# Shaping a nanobody against an FeS cluster biogenesis domain

A cysteine, followed immediately by another, marks the turn from strand to loop at one edge of this binding site. The target is an FeS cluster biogenesis domain-containing protein from Cytobacillus, and the binder is a 117-residue nanobody. Every structure and binding effect described here is predicted, and none is measured.

Target sequence: MSVMFTFTSEAIEAIQSFQKDETTPSYVRYRIANVCCNQMQYDLAMTASAMPQEKIINFNGVDVLYHPADLKYLEGTEIDYKDDGFFIRSPHPLVATF

Starting nanobody: QVQLQESGGGLVEAGGSLRLSCLGSGLISGIKSMGWFRQAPGKEREFVASIEWRLGFKNYADSVKGRFTISRDNAKNTVYLQMSSLKPEDTAVYYCAGFDEDDDPVWGQGTQVTVSS

This is the structural model for those sequences.
């Protein structure tokens, strides 16, 4: 796969701005989280360390972690930053698969 | 130790609005994200909304999307939940939560929200 998910330049610039503080964690983790009632949500968070099974993609100096088990939900998505917030454009709705 | 204190709960008529606040104290720098959960009598506690502390990435339960807005003020170590278009089924004790890097939770004591029909 040559393209899995993308961050817009606005999203990357926003993350780089947050990372200028030396106490800010070095990674962005992009994942699927289960919340309740088999609902899944995208999650985007800063973190200091990678887990052993996570993979790294670098977007213009921003290291993004993801877990391969999530990839089927993350593929084709685009993370953007507008109006002082991140949001995710997805080609498919998230549905739980058991 | 991080300590969380909710405020802003109360009685409101259906269609009304309330704003909940959650003030954090202690070692807030270790908190990765904060959020709101609620528990109605006889029901399991359920997720309402969350905000990642550094990036401000937000999530909402489907039942509150479009009606509730989470926000934060990092200078005040405070998270807000603006609730609008309230329904009787929103009646619950609302808990603020903070999660560290290990996803270990810290909970507030809760604030009662009661929506009358």
């Amino acid at each position: 796969m040559s393209v899995m998910f993308t961050f817009t330049s606005e999203a990357i610039e926003a993350i780089q701005s947050f990372q200028k503080d030396e106490t800010t964690p070095s990674y962005v983790r992009y994942r699927i989280a289960n919340v309740c009632c088999n609902q899944m949500q995208y999650d985007l968070a800063m973190t200091a360390s990678a887990m052993p099974q996570e993979k790294i993609i670098n977007f213009n100096g921003v290291d993004v972690l993801y877990h391969p088990a999530d990839l089927k939900y993350l593929e084709g998505t685009e993370i953007d930053y507008k109006d002082d917030g991140f949001f995710i454009r997805s080609p498919h709705p998230l549905v739980a698969t058991f | 130790q991080v300590q969380l204190q909710e405020s802003g709960g109360g009685l409101v008529e259906a269609g009304g609005s309330l704003r909940l606040s959650c003030l954090g104290s202690g070692l807030i720098s270790g908190i990765k994200s904060m959020g709101w959960f609620r528990q109605a009598p006889g029901k399991e506690r359920e997720f309402v909304a969350s905000i990642e502390w550094r990036l401000g990435f937000k999530n909402y339960a489907d039942s509150v999307k479009g009606r509730f807005t989470i926000s934060r003020d990092n200078a005040k170590n405070t998270v807000y939940l603006q609730m609008s278009s309230l329904k009787p089924e929103d009646t619950a004790v609302y808990y603020c939560a903070g999660f560290d890097e290990d996803d270990d939770p810290v909970w507030g004591q809760g604030t009662q929200v009661t929506v009358s029909s």

Numbering runs sequentially along each chain and follows no antibody scheme. Each step modifies the best design so far, and every changed residue belongs to the binder.

## Asn59→Gly

Asn59, in CDR2, rests against the target's Gln41 and hydrogen-bonds to the backbone of its Tyr42. Predicted binding after Asn59→Gly is worse than that of the starting design. Glycine keeps neither contact and the binder shifts, suggesting that asparagine helps align CDR2 with this strand.

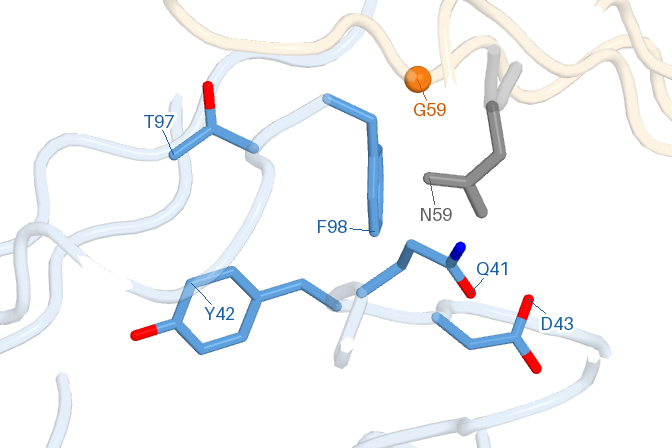
Asn59→Gly near target Gln41, Tyr42 and Phe98, with the old side chain gray, the new residue orange and the target blue. Throughout, dashed lines are the polar contacts of just the one model drawn; the text follows the consensus of the predictions, so the two can differ.

## Glu101→Arg

Glu101, in CDR3, hydrogen-bonds to the target's Thr47. Carrying Glu101→Arg, the binder is predicted to bind worse than the starting design. Arginine finds no lasting partner, plausibly because a positive charge is unwelcome near the target's Arg29 and Arg31.

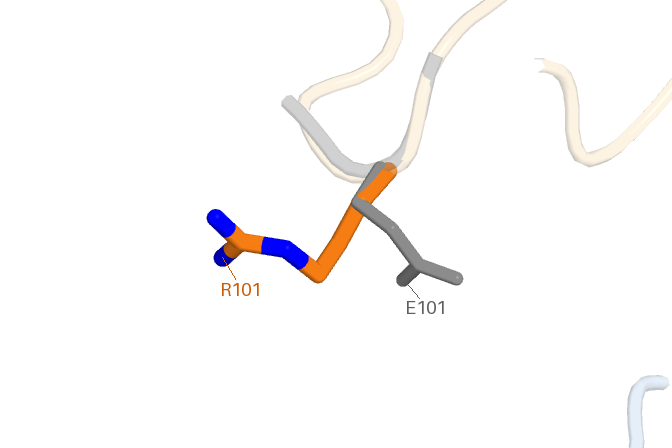
Glu101→Arg, with the old binder superimposed on the new pose and no target residue near enough to draw.

## Leu55→Phe, Asn59→Gly and Asp103→Asn

Leu55, in CDR2, sits among the target's Phe18, Leu44, Ala45, Met46 and Phe86. Asn59 holds the neighbouring strand, while Asp103, in CDR3, grazes the target's Arg31. Together the substitutions sharply reduce predicted affinity. No reliable pose emerges, so contacts cannot explain the loss, although Asn59→Gly is already unfavourable alone.

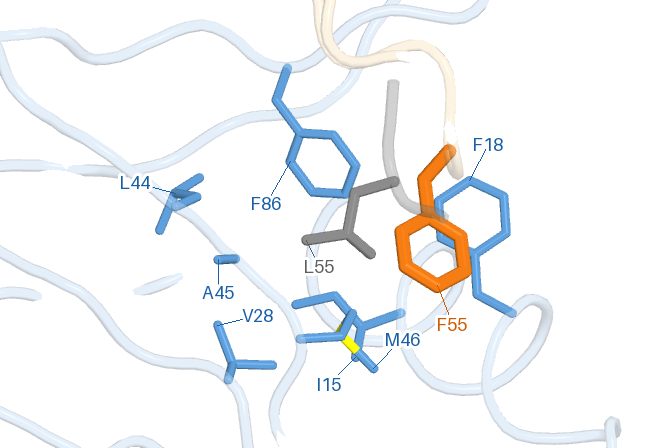
Leu55→Phe among target Phe18, Leu44, Ala45, Met46 and Phe86.

## Leu55→Trp and Phe57→Asn

Beside Leu55 and its hydrophobic pocket, Phe57 of CDR2 covers the target's Tyr42, Asp43, Leu44, Phe86 and Ile88. These changes greatly decrease the binder's computed affinity. The complex cannot be modelled with confidence. Tryptophan may crowd the pocket, and asparagine may cover the adjoining nonpolar patch poorly.

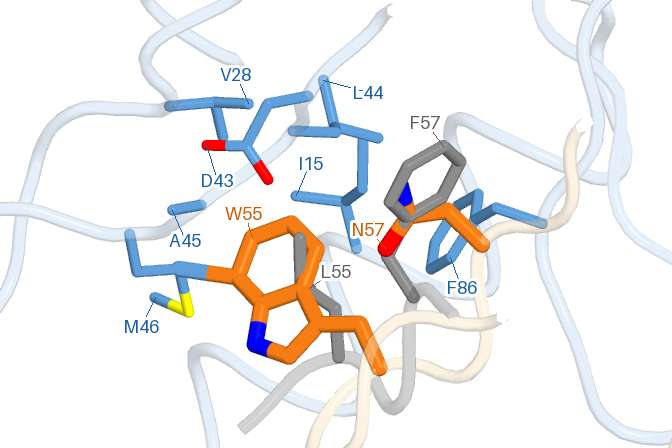
Leu55→Trp and Phe57→Asn near target Leu44, Met46 and Phe86.

## Lys32→Arg, Glu52→Ser and Phe57→Tyr

Lys32, in CDR1, lies near the like-charged target Arg31. Glu52, in CDR2, touches the target's Ala45 and hydrogen-bonds to its Met46 backbone, while Phe57 covers the nonpolar patch. Modelled binding after these changes is worse than that of the starting design.

In a shifted pose, Arg32 forms a salt bridge with target Asp43 but remains near Arg31. Ser52 bonds to the target's Leu44 backbone, and Tyr57 retains most of the patch. The new polar contacts apparently fail to offset the rearrangement, though no single change can be blamed.

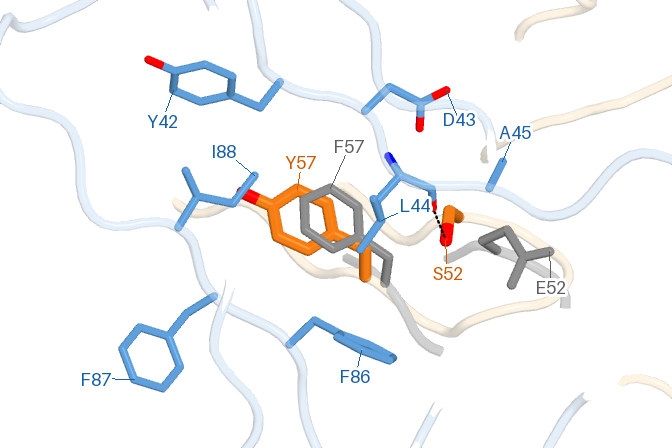
Phe57→Tyr and Glu52→Ser near target Tyr42, Leu44, Phe86 and Ile88.

## Glu52→Gly and Phe57→Val

Glu52 and Phe57 meet the same target strand, around Ala45 and Leu44 respectively. Carrying both changes, the binder is expected to bind much like the starting design, which is retained. Gly52 has no persistent contact, and Val57 reaches only target Leu44. The pose moves, bringing framework Phe37 and Arg45 against the target's Cys36–Cys37 pair, which may compensate.

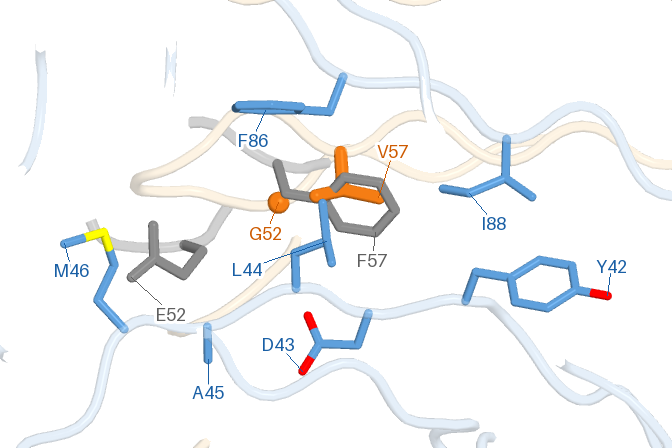
Phe57→Val and Glu52→Gly near target Leu44, Ala45, Met46 and Phe86.

## Leu55→Val

Leu55 fills the pocket between the target's Phe18, Leu44, Met46 and Phe86. The Leu55→Val substitution reduces predicted affinity. The binder shifts and valine touches only target Met46, probably because it is too short to reach the other walls.

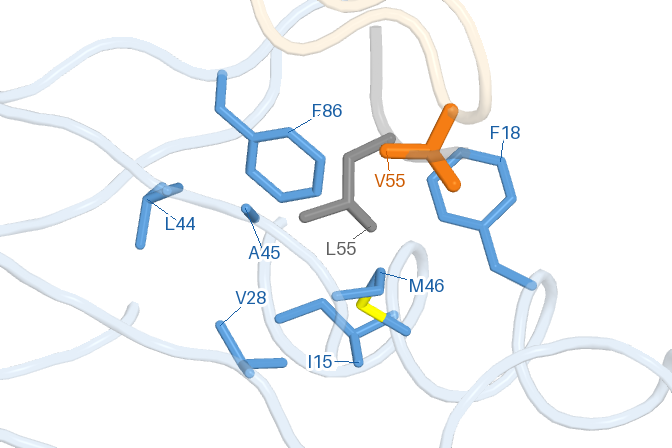
Leu55→Val beside target Phe18, Leu44, Met46 and Phe86.

## Phe57→Asp

Phe57 lies across the target's Tyr42, Leu44, Phe86 and Ile88, touching Asp43 as well. The Phe57→Asp change greatly decreases modelled affinity. No trustworthy pose is found, but burying a carboxylate against nonpolar groups, beside another acid, is likely to be costly.

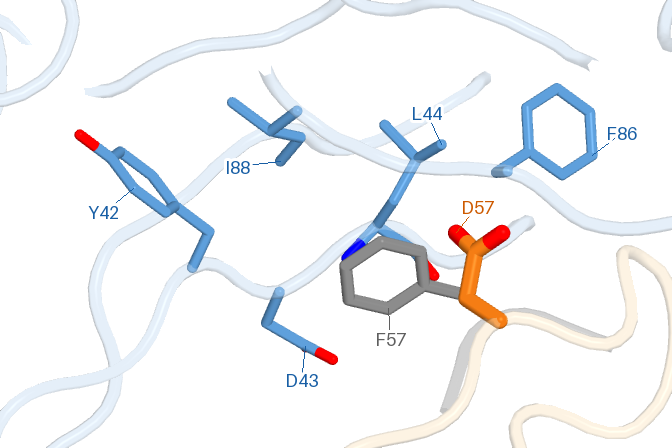
Phe57→Asp, superimposed on the earlier pose, with target Tyr42, Asp43, Leu44, Phe86 and Ile88.

## Leu55→Phe

Leu55 reaches both the target's helix, at Phe18, and its strands, at Leu44 to Met46 and Phe86. Predicted binding after Leu55→Phe alone is worse than that of the starting design. The ring keeps target Phe18 and Met46 but loses the rest as the pose moves. Since valine also fares worse, the pocket seems to select for shape as well as hydrophobicity.

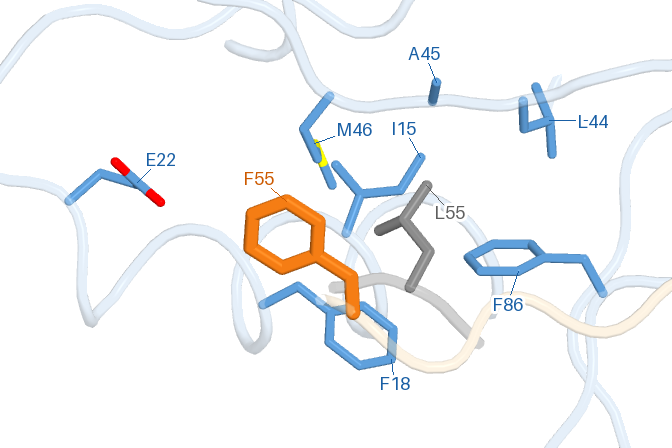
Leu55→Phe beside target Phe18, Leu44, Met46 and Phe86.

## Arg54→Ile

Arg54, in CDR2, leans on the target's Met46. Carrying Arg54→Ile, the binder is predicted to bind better than the starting design, and it becomes the best design so far. Isoleucine keeps that contact and adds target Phe18 and Pro25. A compact hydrocarbon probably suits this nonpolar rim better than a long, charged side chain.

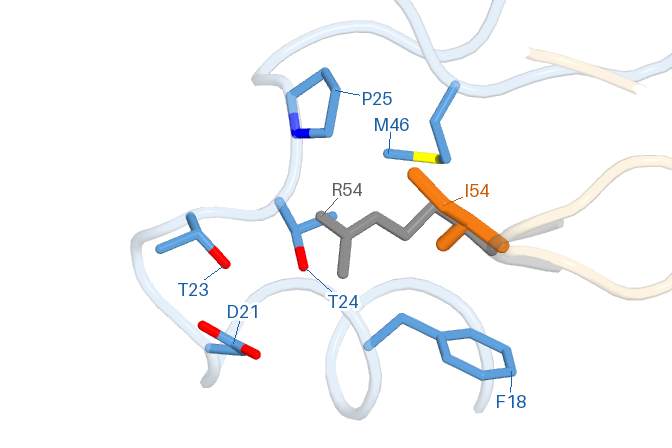
Arg54→Ile near target Phe18, Pro25 and Met46.

## Glu101→Asp and Asp103→Leu

In the Ile54 design, Glu101 forms a salt bridge with target Arg29 and a hydrogen bond with Thr47, while Asp103 pairs with target Arg31. The substitutions together enhance computed affinity, and both are carried forward.

Asp101 preserves those polar interactions and adds a backbone hydrogen bond to target Arg31. Leu103 trades a salt bridge for packing against the target's Arg31 and Ala33. The binder's Lys32 also no longer lies close to Arg31, though Ile54 loses target Phe18. Better packing and less repulsion may both contribute, but neither change is isolated.

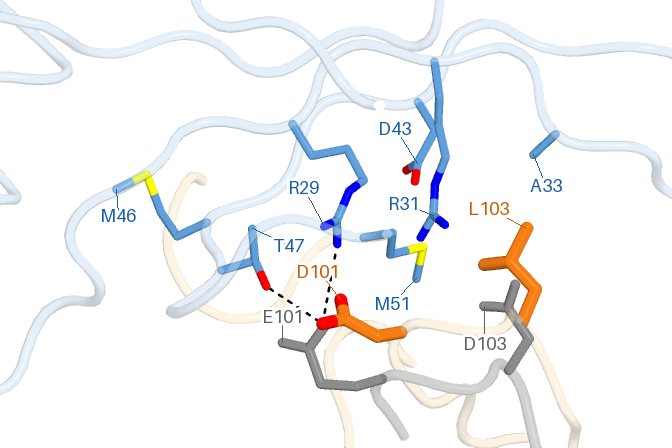
Glu101→Asp and Asp103→Leu near target Arg29, Arg31, Ala33 and Thr47.

## Lys32→Asn, Phe57→Met and Asp101→Glu

Lys32 now only brushes the target's Met46, Phe57 covers its usual patch, and Asp101 engages target Arg29, Arg31 and Thr47. These changes increase the binder's predicted affinity, and all are kept.

Asn32 hydrogen-bonds to the target's Arg31 and Asp43, as a neutral amide can by both accepting and donating. Met57 and Glu101 retain their predecessors' partners. Framework Phe37 and Arg45 gain contact with target Cys37, while Glu52 loses its bond to the target backbone. The new bonds from Asn32 are a plausible source of the gain, although credit belongs to the set.

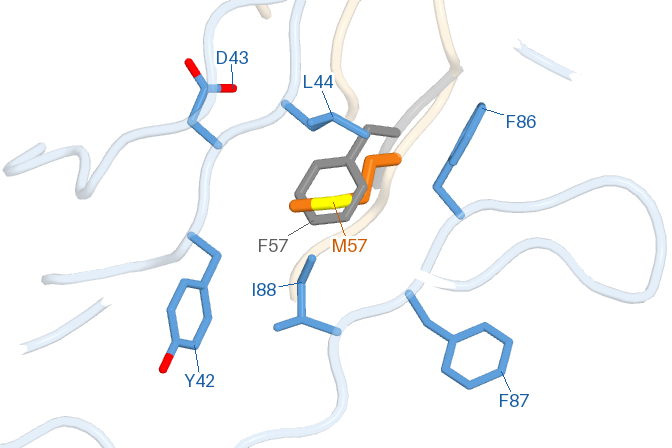
Phe57→Met against target Tyr42, Asp43, Leu44, Phe86 and Ile88.

## Leu55→Tyr

Leu55 still occupies the pocket lined by target Phe18, Leu44 and Phe86. Modelled binding after Leu55→Tyr is far worse than that of the best design so far. Tyrosine lies instead against the target's Pro25 and Met46, and the displaced binder loses the hydrogen bonds of Asn32. The bulky, polar-tipped ring apparently does not fit the pocket.

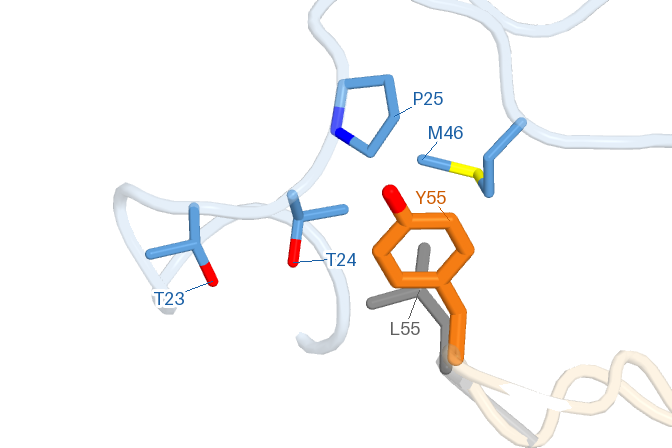
Leu55→Tyr near target Pro25 and Met46, with the old binder superimposed on the new pose.

## Met57→Gln and Glu101→Gly

Met57 spans the target's patch from Tyr42 to Ile88, and Glu101 holds target Arg29, Arg31 and Thr47. Carrying these changes, the binder is expected to bind far worse than the best design so far. Gln57 keeps part of the patch and bonds to the target's Leu44 backbone, but Gly101 makes no stable contact. The pose shifts and Asn32 loses its bonds. Removing the acid and adding polarity to the patch could each be responsible.

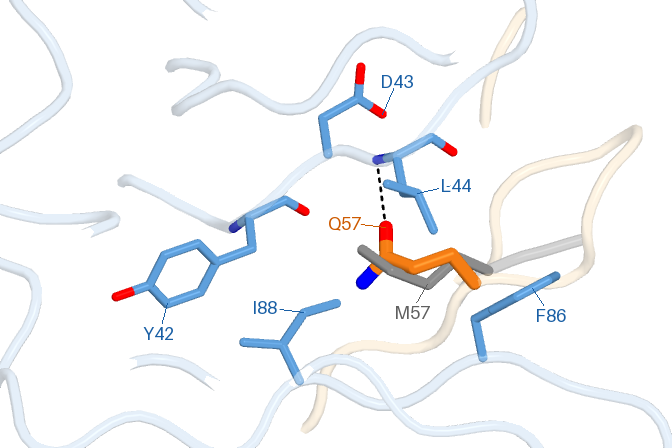
Met57→Gln near target Tyr42, Leu44, Phe86 and Ile88.

## Glu52→Pro, Ile54→Leu and Leu55→Ile

Glu52 touches target Ala45, Ile54 rests on target Pro25 and Met46, and Leu55 fills the pocket. The combined substitutions sharply reduce predicted affinity. With no dependable pose, the cause remains open: proline may distort CDR2, or the altered branching may spoil its fit.

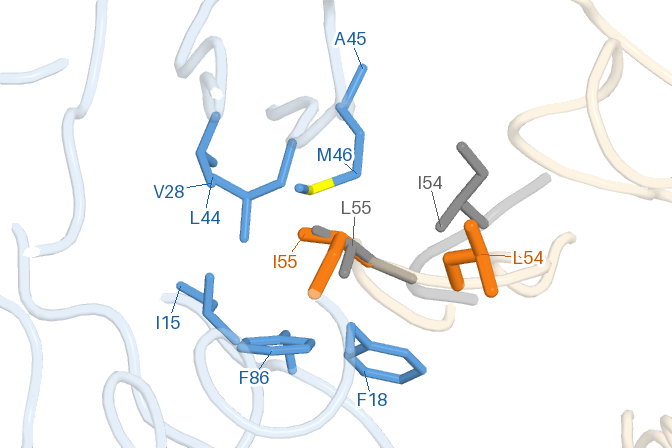
Leu55→Ile and Ile54→Leu near target Phe18, Leu44, Met46 and Phe86.

## Ile54→Phe and Glu101→Phe

Ile54 lies on the target's Pro25 and Met46, while Glu101 pairs with target Arg29. The changes greatly decrease the binder's computed affinity. Phe54 keeps the same partners, but Phe101 moves to the target's Ala33, Val35 and Asp43, and the shifted pose breaks the bonds of Asn32. Losing the acid is a likely cost, although Phe54 may share the blame.

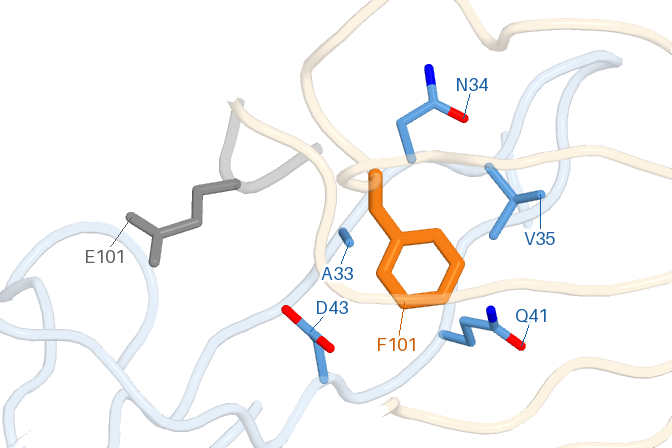
Glu101→Phe near target Ala33, Val35 and Asp43, with the old binder superimposed on the new pose.

## Met57→Val

Met57 contacts the target's Tyr42, Asp43, Leu44, Phe86 and Ile88. Predicted binding after Met57→Val is worse than that of the best design so far. Valine reaches only Leu44 and Phe86, and the binder's Asn32 loses its bond to target Arg31. Reach seems to matter here. The earlier neutral result with valine came alongside Glu52→Gly and a different pose, which may have masked the cost.

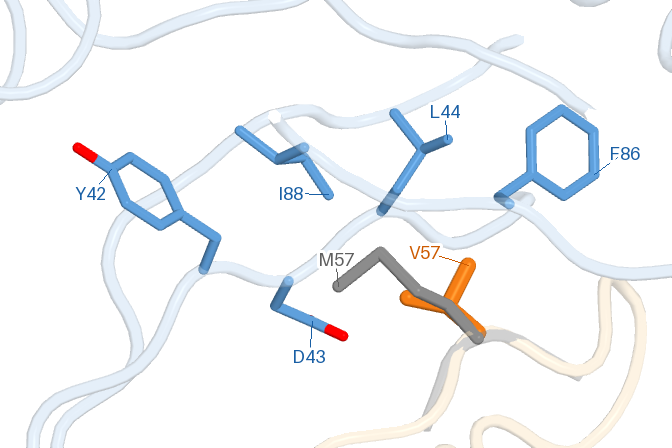
Met57→Val near target Tyr42, Leu44, Phe86 and Ile88.

## Asn32→Ile, Ile54→Phe and Phe99→Tyr

Asn32 bridges target Arg31 and Asp43, Ile54 lies on the rim, and Phe99, in CDR3, touches target Val35. Carrying these changes, the binder is predicted to bind far worse than the best design so far. Phe54 and Tyr99 keep the existing partners, whereas Ile32 merely skims the target's Arg31 and Ala45. The lost hydrogen bonds are the most visible explanation, but the larger rings may also contribute.

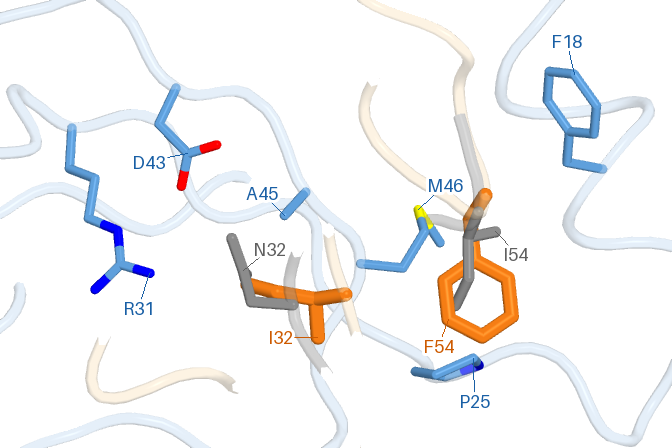
Ile54→Phe and Asn32→Ile near target Pro25, Arg31, Asp43 and Met46.

## The resulting interface

The best design overall carries Lys32→Asn, Arg54→Ile, Phe57→Met and Asp103→Leu, with position 101 back at glutamate. Its interface is modelled with confidence, and its predicted binding is far better than that of the starting nanobody.

Final nanobody: QVQLQESGGGLVEAGGSLRLSCLGSGLISGINSMGWFRQAPGKEREFVASIEWILGMKNYADSVKGRFTISRDNAKNTVYLQMSSLKPEDTAVYYCAGFDEDLDPVWGQGTQVTVSS

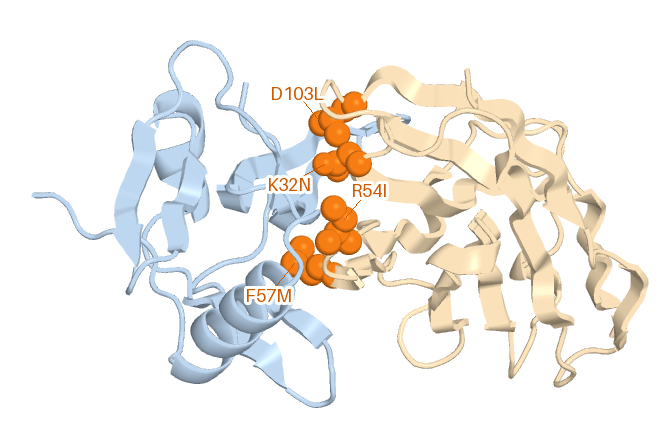
The final complex, with the target pale blue, the binder pale orange and side chains that differ from the start shown as orange spheres.

The predictions favour a closely fitted hydrophobic CDR2. Binder position 55 prefers leucine in the pocket formed by target Phe18, Leu44, Ala45, Met46 and Phe86. Position 57 suits a far-reaching nonpolar side chain, methionine or phenylalanine, and position 54 suits isoleucine against target Pro25 and Met46.

Around this core, the favoured binder has Asn59 bonded to the target's Tyr42 backbone, an acid at 101 facing target Arg29 and Thr47, and a neutral amide at 32 between target Arg31 and Asp43. Leu103 packs beside target Ala33, while framework residues cover the cysteine pair. The choices at 32 and 103 are supported only in combination with other changes.

The same predictions argue against valine or aromatic rings at 55, short or charged side chains at 57, glycine at 59, and giving up the negative charge at 101.